# A minibinder against a Flavobacterium NTF2-family protein

## The surface being covered

The binder lay across a mixed patch of its target: a greasy pocket lined with aromatic rings, a strand edge offering backbone hydrogen bonds, a tyrosine-bearing helix end, and a loop carrying both acidic and basic side chains. The target is a nuclear transport factor 2 (NTF2) family protein from Flavobacterium, and the sequence below may be one domain of it. The binder is a 64-residue minibinder.

Target sequence: MKNIIIVFVLLTSAISTAQDKYPQSQKELKEKIIALDSKAFEMYNTCNLEQFSTFFTEDLEFYHDKAGYSKGLDKLIESMRNYICNDLNKKVLRKPLTNTFKVYPLEGYGAILTGEHEFYMVENNSEKKTGTAKFTHVWLLIDGTWKMSRILSYDHKATE

Starting design: MDDDDNTIEVLITDSDGNSFIAKFKIDPKTAFDMDKVLEQVEKFLEYLKKKTGKTYLFRLLYFF

Predicted complex (target, then binder):
């Protein structure tokens, strides 16, 4: 009779994937958060709402100084679908002003990102600035995955 | 300066592809509630549809 030594090692390999640890230094934390911002807003700028949604907690809260308050990831994504991503011939772009970015640790569990960004409308290969704003984002490290849980959008100023 | 205070700017596009910017006063009674703020714009689009027979959508110009 042949010994059956089954496959236990393969299951342990699958468990170890895709977990982040809290960075060991301020420099590493800042680099991580700036990279997360860049990746999330690449999804915003291309209207990849399925991938965009993966950067947020389900219970996120959004404070916008002109549009008001909303709670929930589903409401954020529906607002994006209905009012940002509803006409791909007139694209809305967010451009960070990365020289304004500051990252503050929430020691061991998150970070606060503050900064400034600009918004543009793109039509017929022509890009026009539509406004500027300040922001504060709360990023949390939850079960090895970084997610934004609070969106504060303020000091919006229209161009034109 | 207060020149843009209490307004939200949107781009309105009709079914022929013509667009214009509209500014909406934010009602202080409902300013906290994003659904109510955006509902005011949707109601204006419904009014435009009744008056012109065209369909309309709007776009936020700075959102996030």

In the starting model, the binder's last two residues, F63 and F64, filled the pocket around the target's F41, Y44, F52, F62 and I151. The binder's F32 and M34 ran along the target strand from A67 to S70, and its L38, E42, F58 and L60 gathered around the target's Y83. Its R59 reached the loop holding N86, D87 and K90. Structures and outcomes alike were predicted by computer, and nothing here was measured.

Each round changed a few binder residues in the working design, meaning the best design so far. A substitution was carried forward only if its round improved on that design.

## The aromatic tail

Round 1 made F58Y/F63M/F64L. F58, on strand 3, lay against the target's Y83, with a backbone hydrogen bond to N86. F63 touched F62, H64, S79, M80 and I84, while F64 sat deep among F41, Y44, F52, F56, L76, H137, M148 and I151. Predicted affinity fell sharply, and the working design stayed as it was. Y58 kept its contacts, but M63 lost H64 and M80, and L64 lost F56, H137 and M148. The likely reason is that smaller, non-aromatic side chains filled the pocket less well.

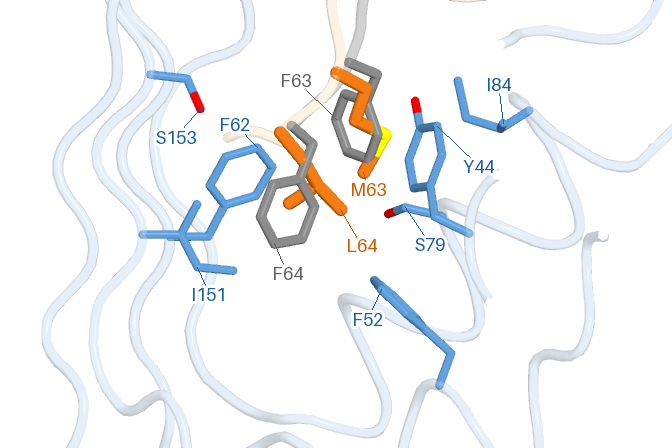
F64L and F63M, with old side chains in gray, new ones in orange and target residues such as Y44, F62, I84 and S153 in blue. Dashes in these pictures mark polar contacts in a single prediction; only those that persist from model to model count as bonds in the text.

Round 2 made A31V/L60W/F63W. A31 only grazed the target's A67 and G68. L60 rested on Y83 and shared a backbone hydrogen bond with it, and F63 had the contacts described above. The set was predicted to be harmful, though less severely than round 1. W60 and W63 actually gained neighbors (A67 and I84 for the first, L76 for the second), but the binder's F32 and M34 both lost their packing against Y69. Perhaps the bulky indoles fitted only by shifting the rest of the binder.

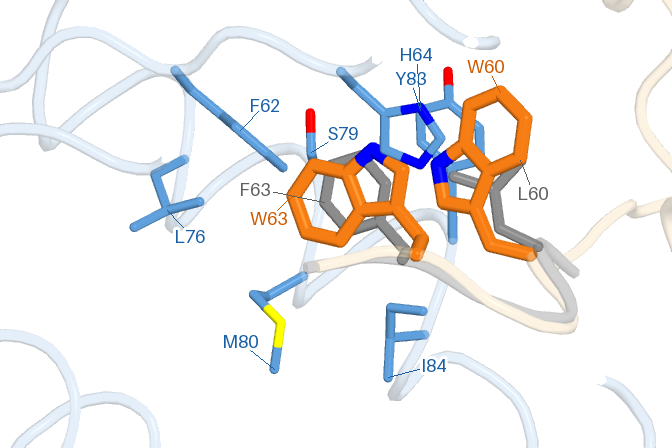
F63W and L60W beside the target's F62, H64, L76, Y83 and I84.

## Helix 1, its leading loop and the pocket

Round 3 made D33I/V37H. D33, in the loop before helix 1, brushed the target's A67 and Y69, while V37 on the helix sat against A67. The modelled affinity dropped a long way. I33 touched the same residues as before, and H37 kept A67 while its side chain added a hydrogen bond to that residue's backbone. The contacts therefore don't explain the fall. One possibility is the cost of placing a polar side chain where a small greasy one had been.

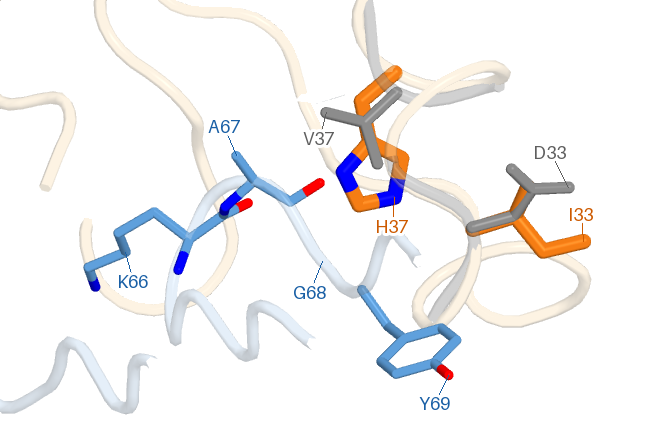
V37H and D33I near the target's K66, A67, G68 and Y69.

Round 4 made I26L/D33M/E42K. I26 lay on the target's K66, D33 grazed A67 and Y69, and E42 hydrogen-bonded to Y83. This combination was predicted to be very harmful. M33 now rested on Y69, and K42 kept its hydrogen bond to Y83, but L26 made only slight contact with K66. F32 and M34 also lost packing on Y69, and R59 lost packing on D87. Those losses may have contributed, though the contacts don't show which substitution mattered.

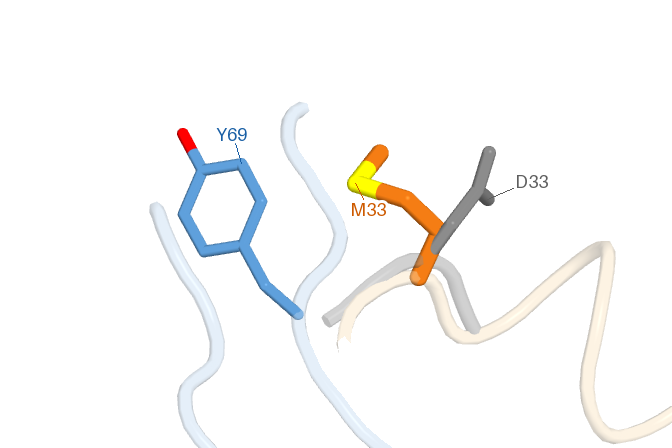
D33M beside the target's Y69.

Round 5 made F63L/F64V, returning to the two tail residues and the pocket contacts they made in the working design. Predicted affinity fell, by a plain margin rather than a large one. L63 lost H64 and M80. V64 kept only F41, Y44 and I151 as packing partners, along with its backbone hydrogen bond to S153. The short valine probably left much of the pocket unfilled.

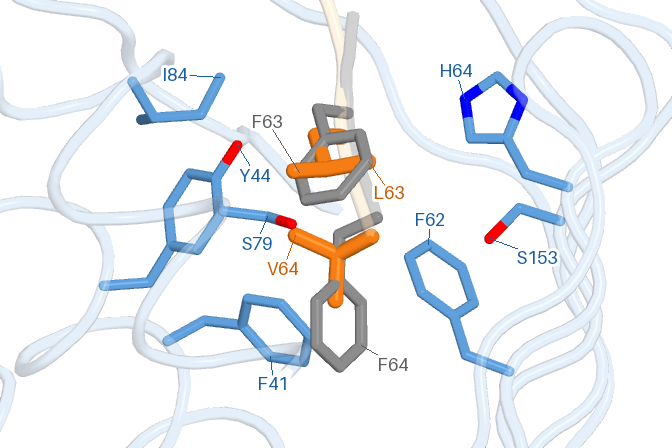
F64V and F63L among the target's F41, Y44, F62, I84 and S153.

## The strand edge and the Y83 face

Round 6 made I8R/F32D/M34L. I8, on strand 1, covered the target's K66 and A67. F32 packed against Y69 and paired with its backbone, and M34 ran along F62, A67, G68, Y69 and S70. The result was a steep predicted loss. R8 hydrogen-bonded to the backbone of K66 but set a positive charge close to that lysine. D32 kept only the backbone pairing, and L34 packed on just A67 and S70. Charge repulsion at K66 is one plausible cause among the three changes.

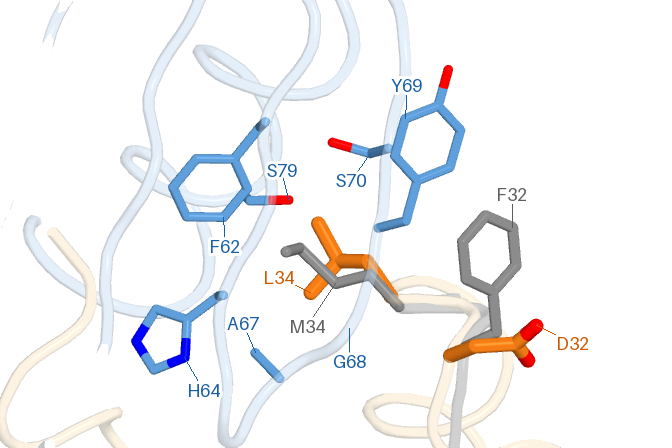
M34L and F32D along the target's F62, A67, G68, Y69 and S70.

Round 7 made L57S/F58Y. L57, on strand 3, leaned on the target's N86, and its neighbor F58 covered Y83 while its backbone bonded to N86. The pair was predicted to be strongly harmful. S57 lost its hold on the target, Y58 touched exactly what F58 had, and the backbone bond from the binder's Y62 to the target's H64 disappeared. The small serine offered less to bury, but that seems too little to explain the whole drop.

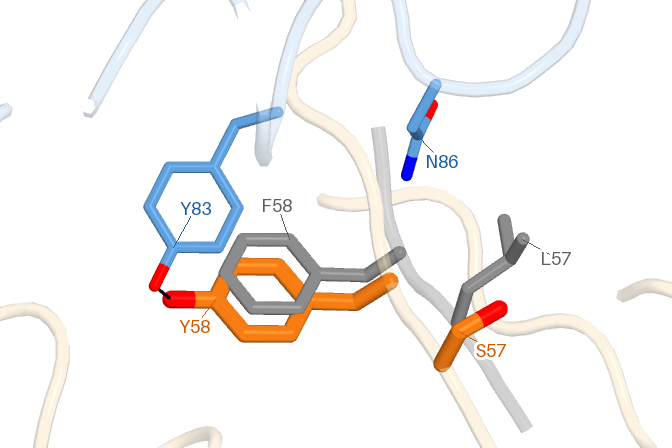
F58Y and L57S next to the target's Y83 and N86.

Round 8 made I8L/L38F. I8 covered the target's K66 and A67, and L38, on helix 1, packed against Y83. Predicted affinity rose, so both substitutions entered the working design. L8 kept K66 but gave up A67, while F38 held Y83 and reached A67 as well. The wider aromatic surface of F38 is a reasonable explanation, although neither change was tested alone.

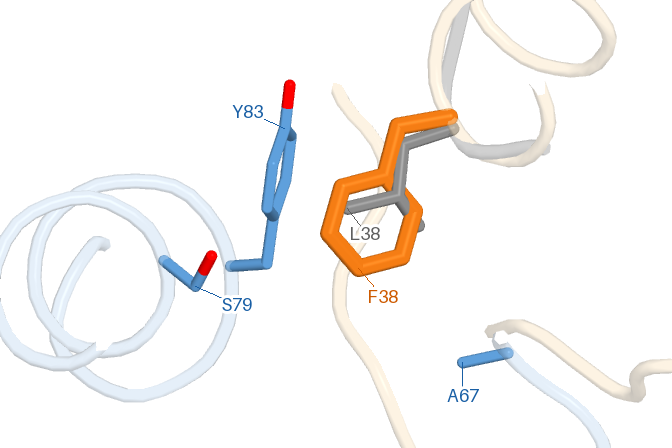
L38F beside the target's A67, S79 and Y83.

## Around Y83, T130 and the neighboring strand

Round 9 made E42K/L61G. E42 hydrogen-bonded to the target's Y83, while L61 packed on T130 and bonded to it through its backbone. Together the changes were predicted to be harmless, with no gain to carry forward. K42 still hydrogen-bonded to Y83, and G61 kept the backbone bond to T130. It appears that the leucine side chain contributed little beyond what the backbone already supplied.

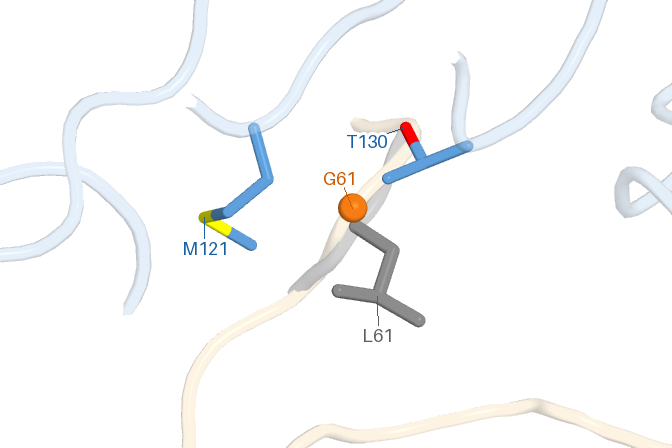
L61G near the target's M121 and T130.

Round 10 made E42M/L60K/L61M. The old E42 and L61 made the contacts just described, and L60 packed on the target's Y83 while pairing with its backbone. Here the modelled affinity fell heavily. M42 lost contact with the target, K60 kept the backbone pairing but not the packing, and M61 held on to T130. Methionine cannot replace glutamate's hydrogen bond, and a charged lysine suits a greasy contact poorly; either could have contributed.

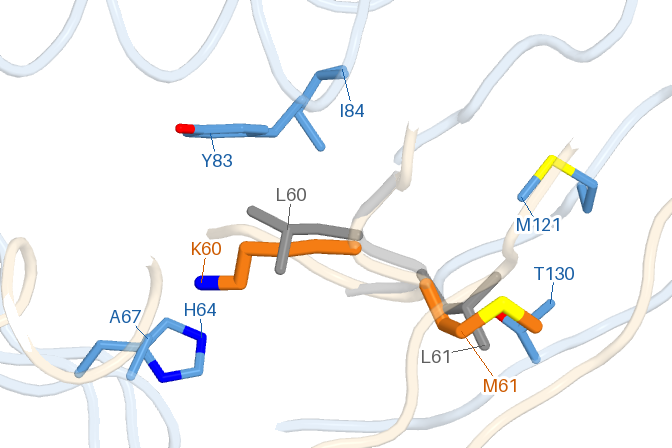
L60K and L61M near the target's A67, Y83, I84, M121 and T130.

Round 11 made I26L/M34F/L61A. I26 grazed the target's K66, M34 lay along F62 and the A67 to S70 strand, and L61 met T130. This set, too, was predicted to be badly harmful. Yet L26 now packed on K66, F34 added H64, and A61 kept its backbone bond to T130. Elsewhere, F64 lost M148 and its backbone bond to S153. The contacts don't settle the matter, though a stiff ring may have fitted this strand less well than flexible methionine.

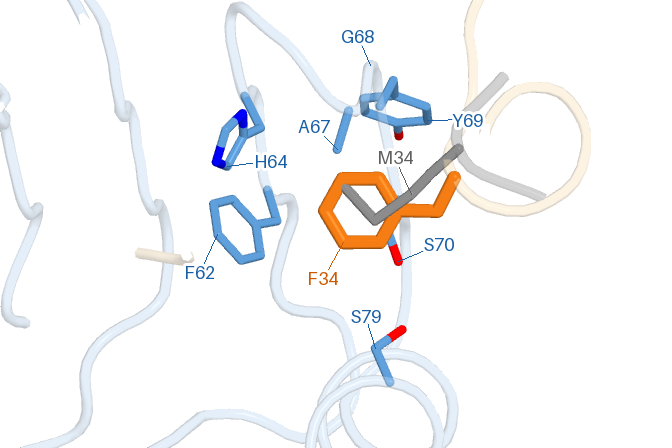
M34F along the target's F62, H64, A67, G68, Y69 and S70.

Round 12 made T7D/M34L. T7, on strand 1, came only marginally near the target's K66, and M34 had the same strand contacts as before. Predicted affinity again fell far below that of the working design. D7 stayed at the margin of K66, while L34 lost F62 and the packing on Y69. The shorter leucine probably covered less of the strand, but T7D changed alongside it.

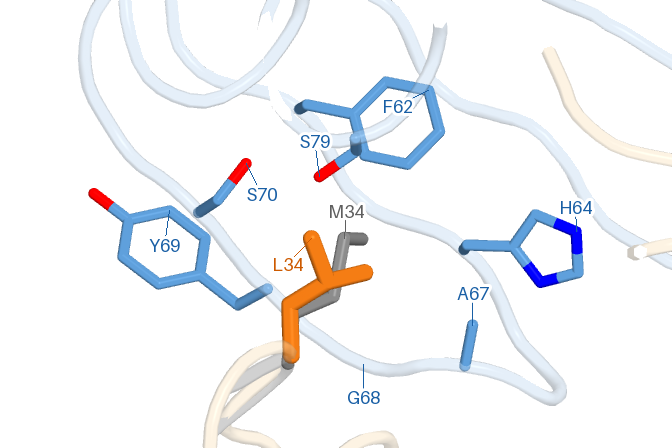
M34L beside the target's F62, A67, G68, Y69 and S70.

## The charged loop and the far edge

Round 13 made I21E/L57K/R59K. I21, on strand 2, had no lasting contact with the target, and L57 only skimmed N86. R59 packed on D87 and K90, with side-chain hydrogen bonds to N86 and to the backbone of I84, D87 and K90. The trio was predicted to be helpful, and all three substitutions were carried forward. K57 formed a salt bridge with D87. K59 kept its hydrogen bonds to N86 and the backbone of I84 and K90, and also packed on K90, V92 and M121. E21 came near K128. The new charge pair with D87 is the likeliest contributor, though the three were never separated.

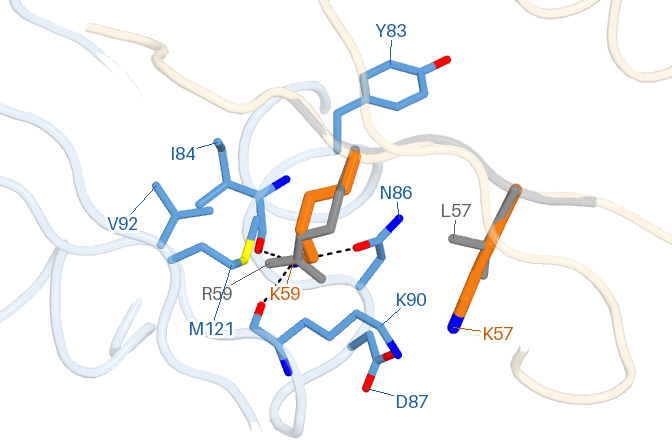
R59K and L57K around the target's I84, N86, D87, K90 and V92.

Round 14 made N6F/E42F/Y62D. N6 grazed the target's K66, E42 hydrogen-bonded to Y83, and Y62 packed on F119, H156 and A158. The outcome was a plain predicted fall. F6 lost K66, and F42 packed on Y83 without the hydrogen bond. D62 gained backbone bonds to H64 and H156 but let go of A158. A small charged side chain in place of a broad aromatic one probably covered this edge less well.

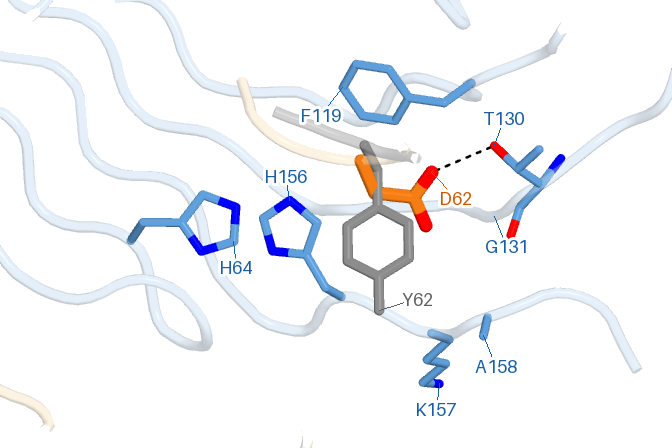
Y62D near the target's H64, F119, H156 and A158.

## The strand edge, the pocket and K75

Round 15 made F32H/M34Q. F32 packed on the target's Y69 and paired with its backbone, and M34 followed the strand from A67 to S70 and touched F62. Predicted affinity held level, so the working design was unchanged. H32 kept the backbone pairing without the packing. Q34 lost F62, but its side chain gained hydrogen bonds to S70 and to the backbone of G68. Glutamine, similar in length to methionine, could follow the same strand and seemingly offset the lost greasy contact with polar ones.

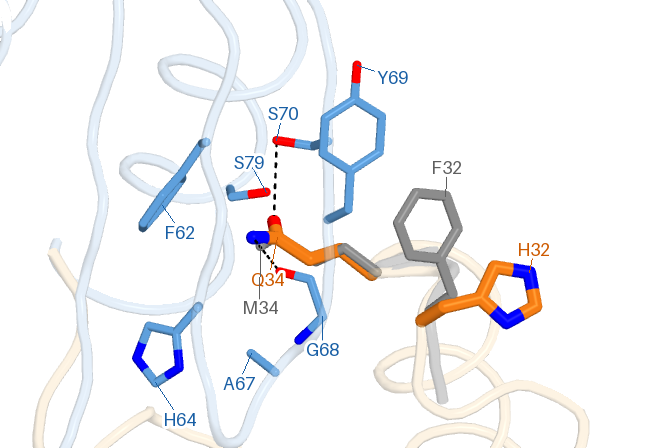
M34Q and F32H along the target's A67, G68, Y69 and S70.

Round 16 made D33K/L60N/F64L. D33 grazed the target's A67 and Y69, L60 covered Y83, and F64 filled the aromatic pocket. The change was predicted to be severely harmful. K33 touched only Y69, and N60 kept its backbone pairing but lost the packing on Y83. L64 gave up F56, H137 and M148. Reduced greasy contact at both L60 and F64 fits the fall, but their shares can't be told apart.

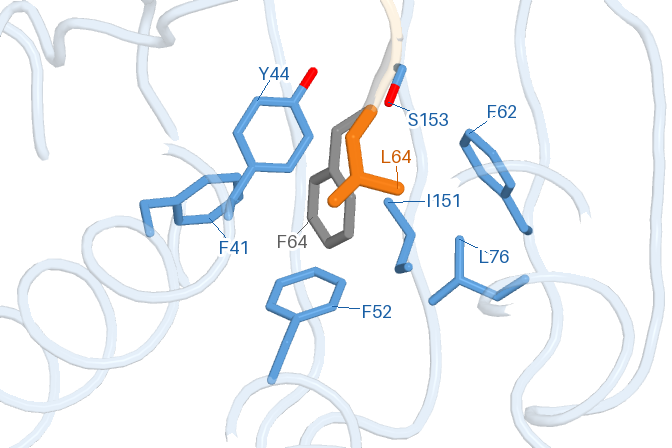
F64L among the target's F41, Y44, F52, F62, L76 and I151.

Round 17 made V37R/F64R. V37 sat against the target's A67, and F64 was again the residue buried in the pocket. Predicted affinity collapsed relative to the working design. R37 gained a side-chain hydrogen bond to the backbone of K66. R64 hydrogen-bonded to H117 and H137, but lost F52, F56, L76 and M148 and came close to the target's R94. A positive charge in a largely greasy pocket, near another positive charge, is a likely cause.

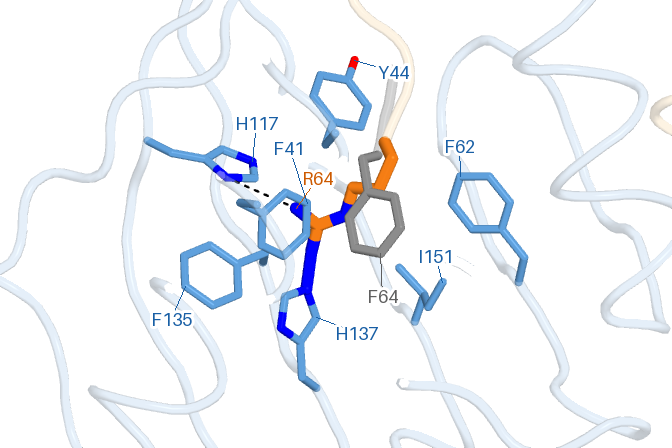
F64R beside the target's Y44, H117, F135, H137 and I151.

Round 18 made E9L/D35E. E9, on strand 1, skimmed the target's A158, and D35, on helix 1, formed a salt bridge with K75. The two were predicted to be harmless, and the working design stood. L9 made only slight contact with T130 and A158, while E35 kept the salt bridge. Preserving the negative charge opposite K75 probably explains why so little changed.

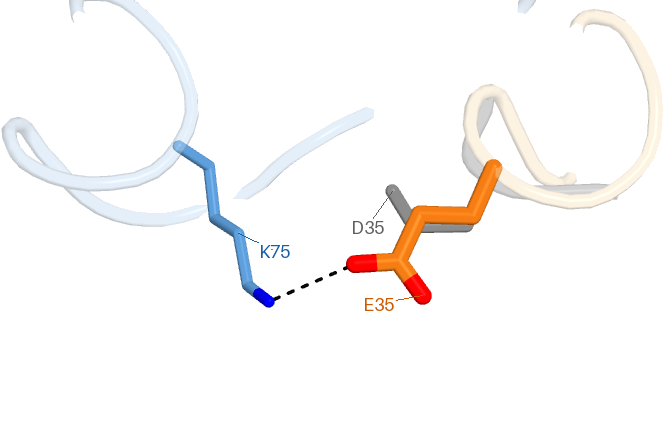
D35E facing the target's K75.

## The final design

The best design of the run carried I8L/I21E/L38F/L57K/R59K, and its predicted affinity was better than that of the start.

Final design: MDDDDNTLEVLITDSDGNSFEAKFKIDPKTAFDMDKVFEQVEKFLEYLKKKTGKTYKFKLLYFF

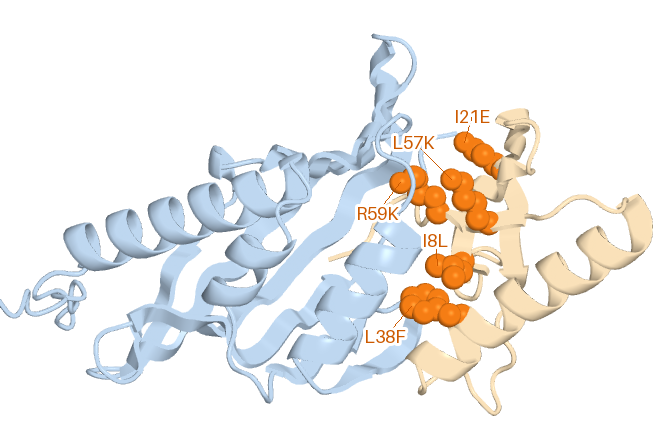
The whole final complex, with the target in pale blue, the binder in pale orange and the side chains that differ from the start as orange spheres.

## What this target wants from a binder

The predictions favored phenylalanine at binder positions 63 and 64, at the target's aromatic pocket. Leucine, valine, methionine, tryptophan and arginine each appeared there in losing sets. No single change was isolated, but the pattern favors a ring of the right size and argues against charge or a smaller side chain at position 64.

Around the target's Y83, they favored greasy cover: phenylalanine at 38 and leucine at 60, where tryptophan, lysine and asparagine all came in losing sets. At 42, a side chain able to hydrogen-bond to Y83 looks sensible. Lysine was harmless in one pairing, though it also appeared in a losing set.

Along the target's A67 to S70 strand, position 34 favored a long, flexible side chain. Methionine or glutamine served, while leucine and phenylalanine came in losing sets. Position 37 is best kept small and greasy, since histidine and arginine both accompanied large losses.

Charge should match the target locally. Lysines at 57 and 59 suited the loop with N86, D87 and K90, and an acid at 35 suited K75. An arginine at 8, beside K66, is best avoided.

At 61, the backbone bond to T130 seemed to matter more than the side chain, since glycine was tolerated alongside E42K. Several sets mixed changes whose effects remain tangled, so these are leanings of the predictions, not settled rules.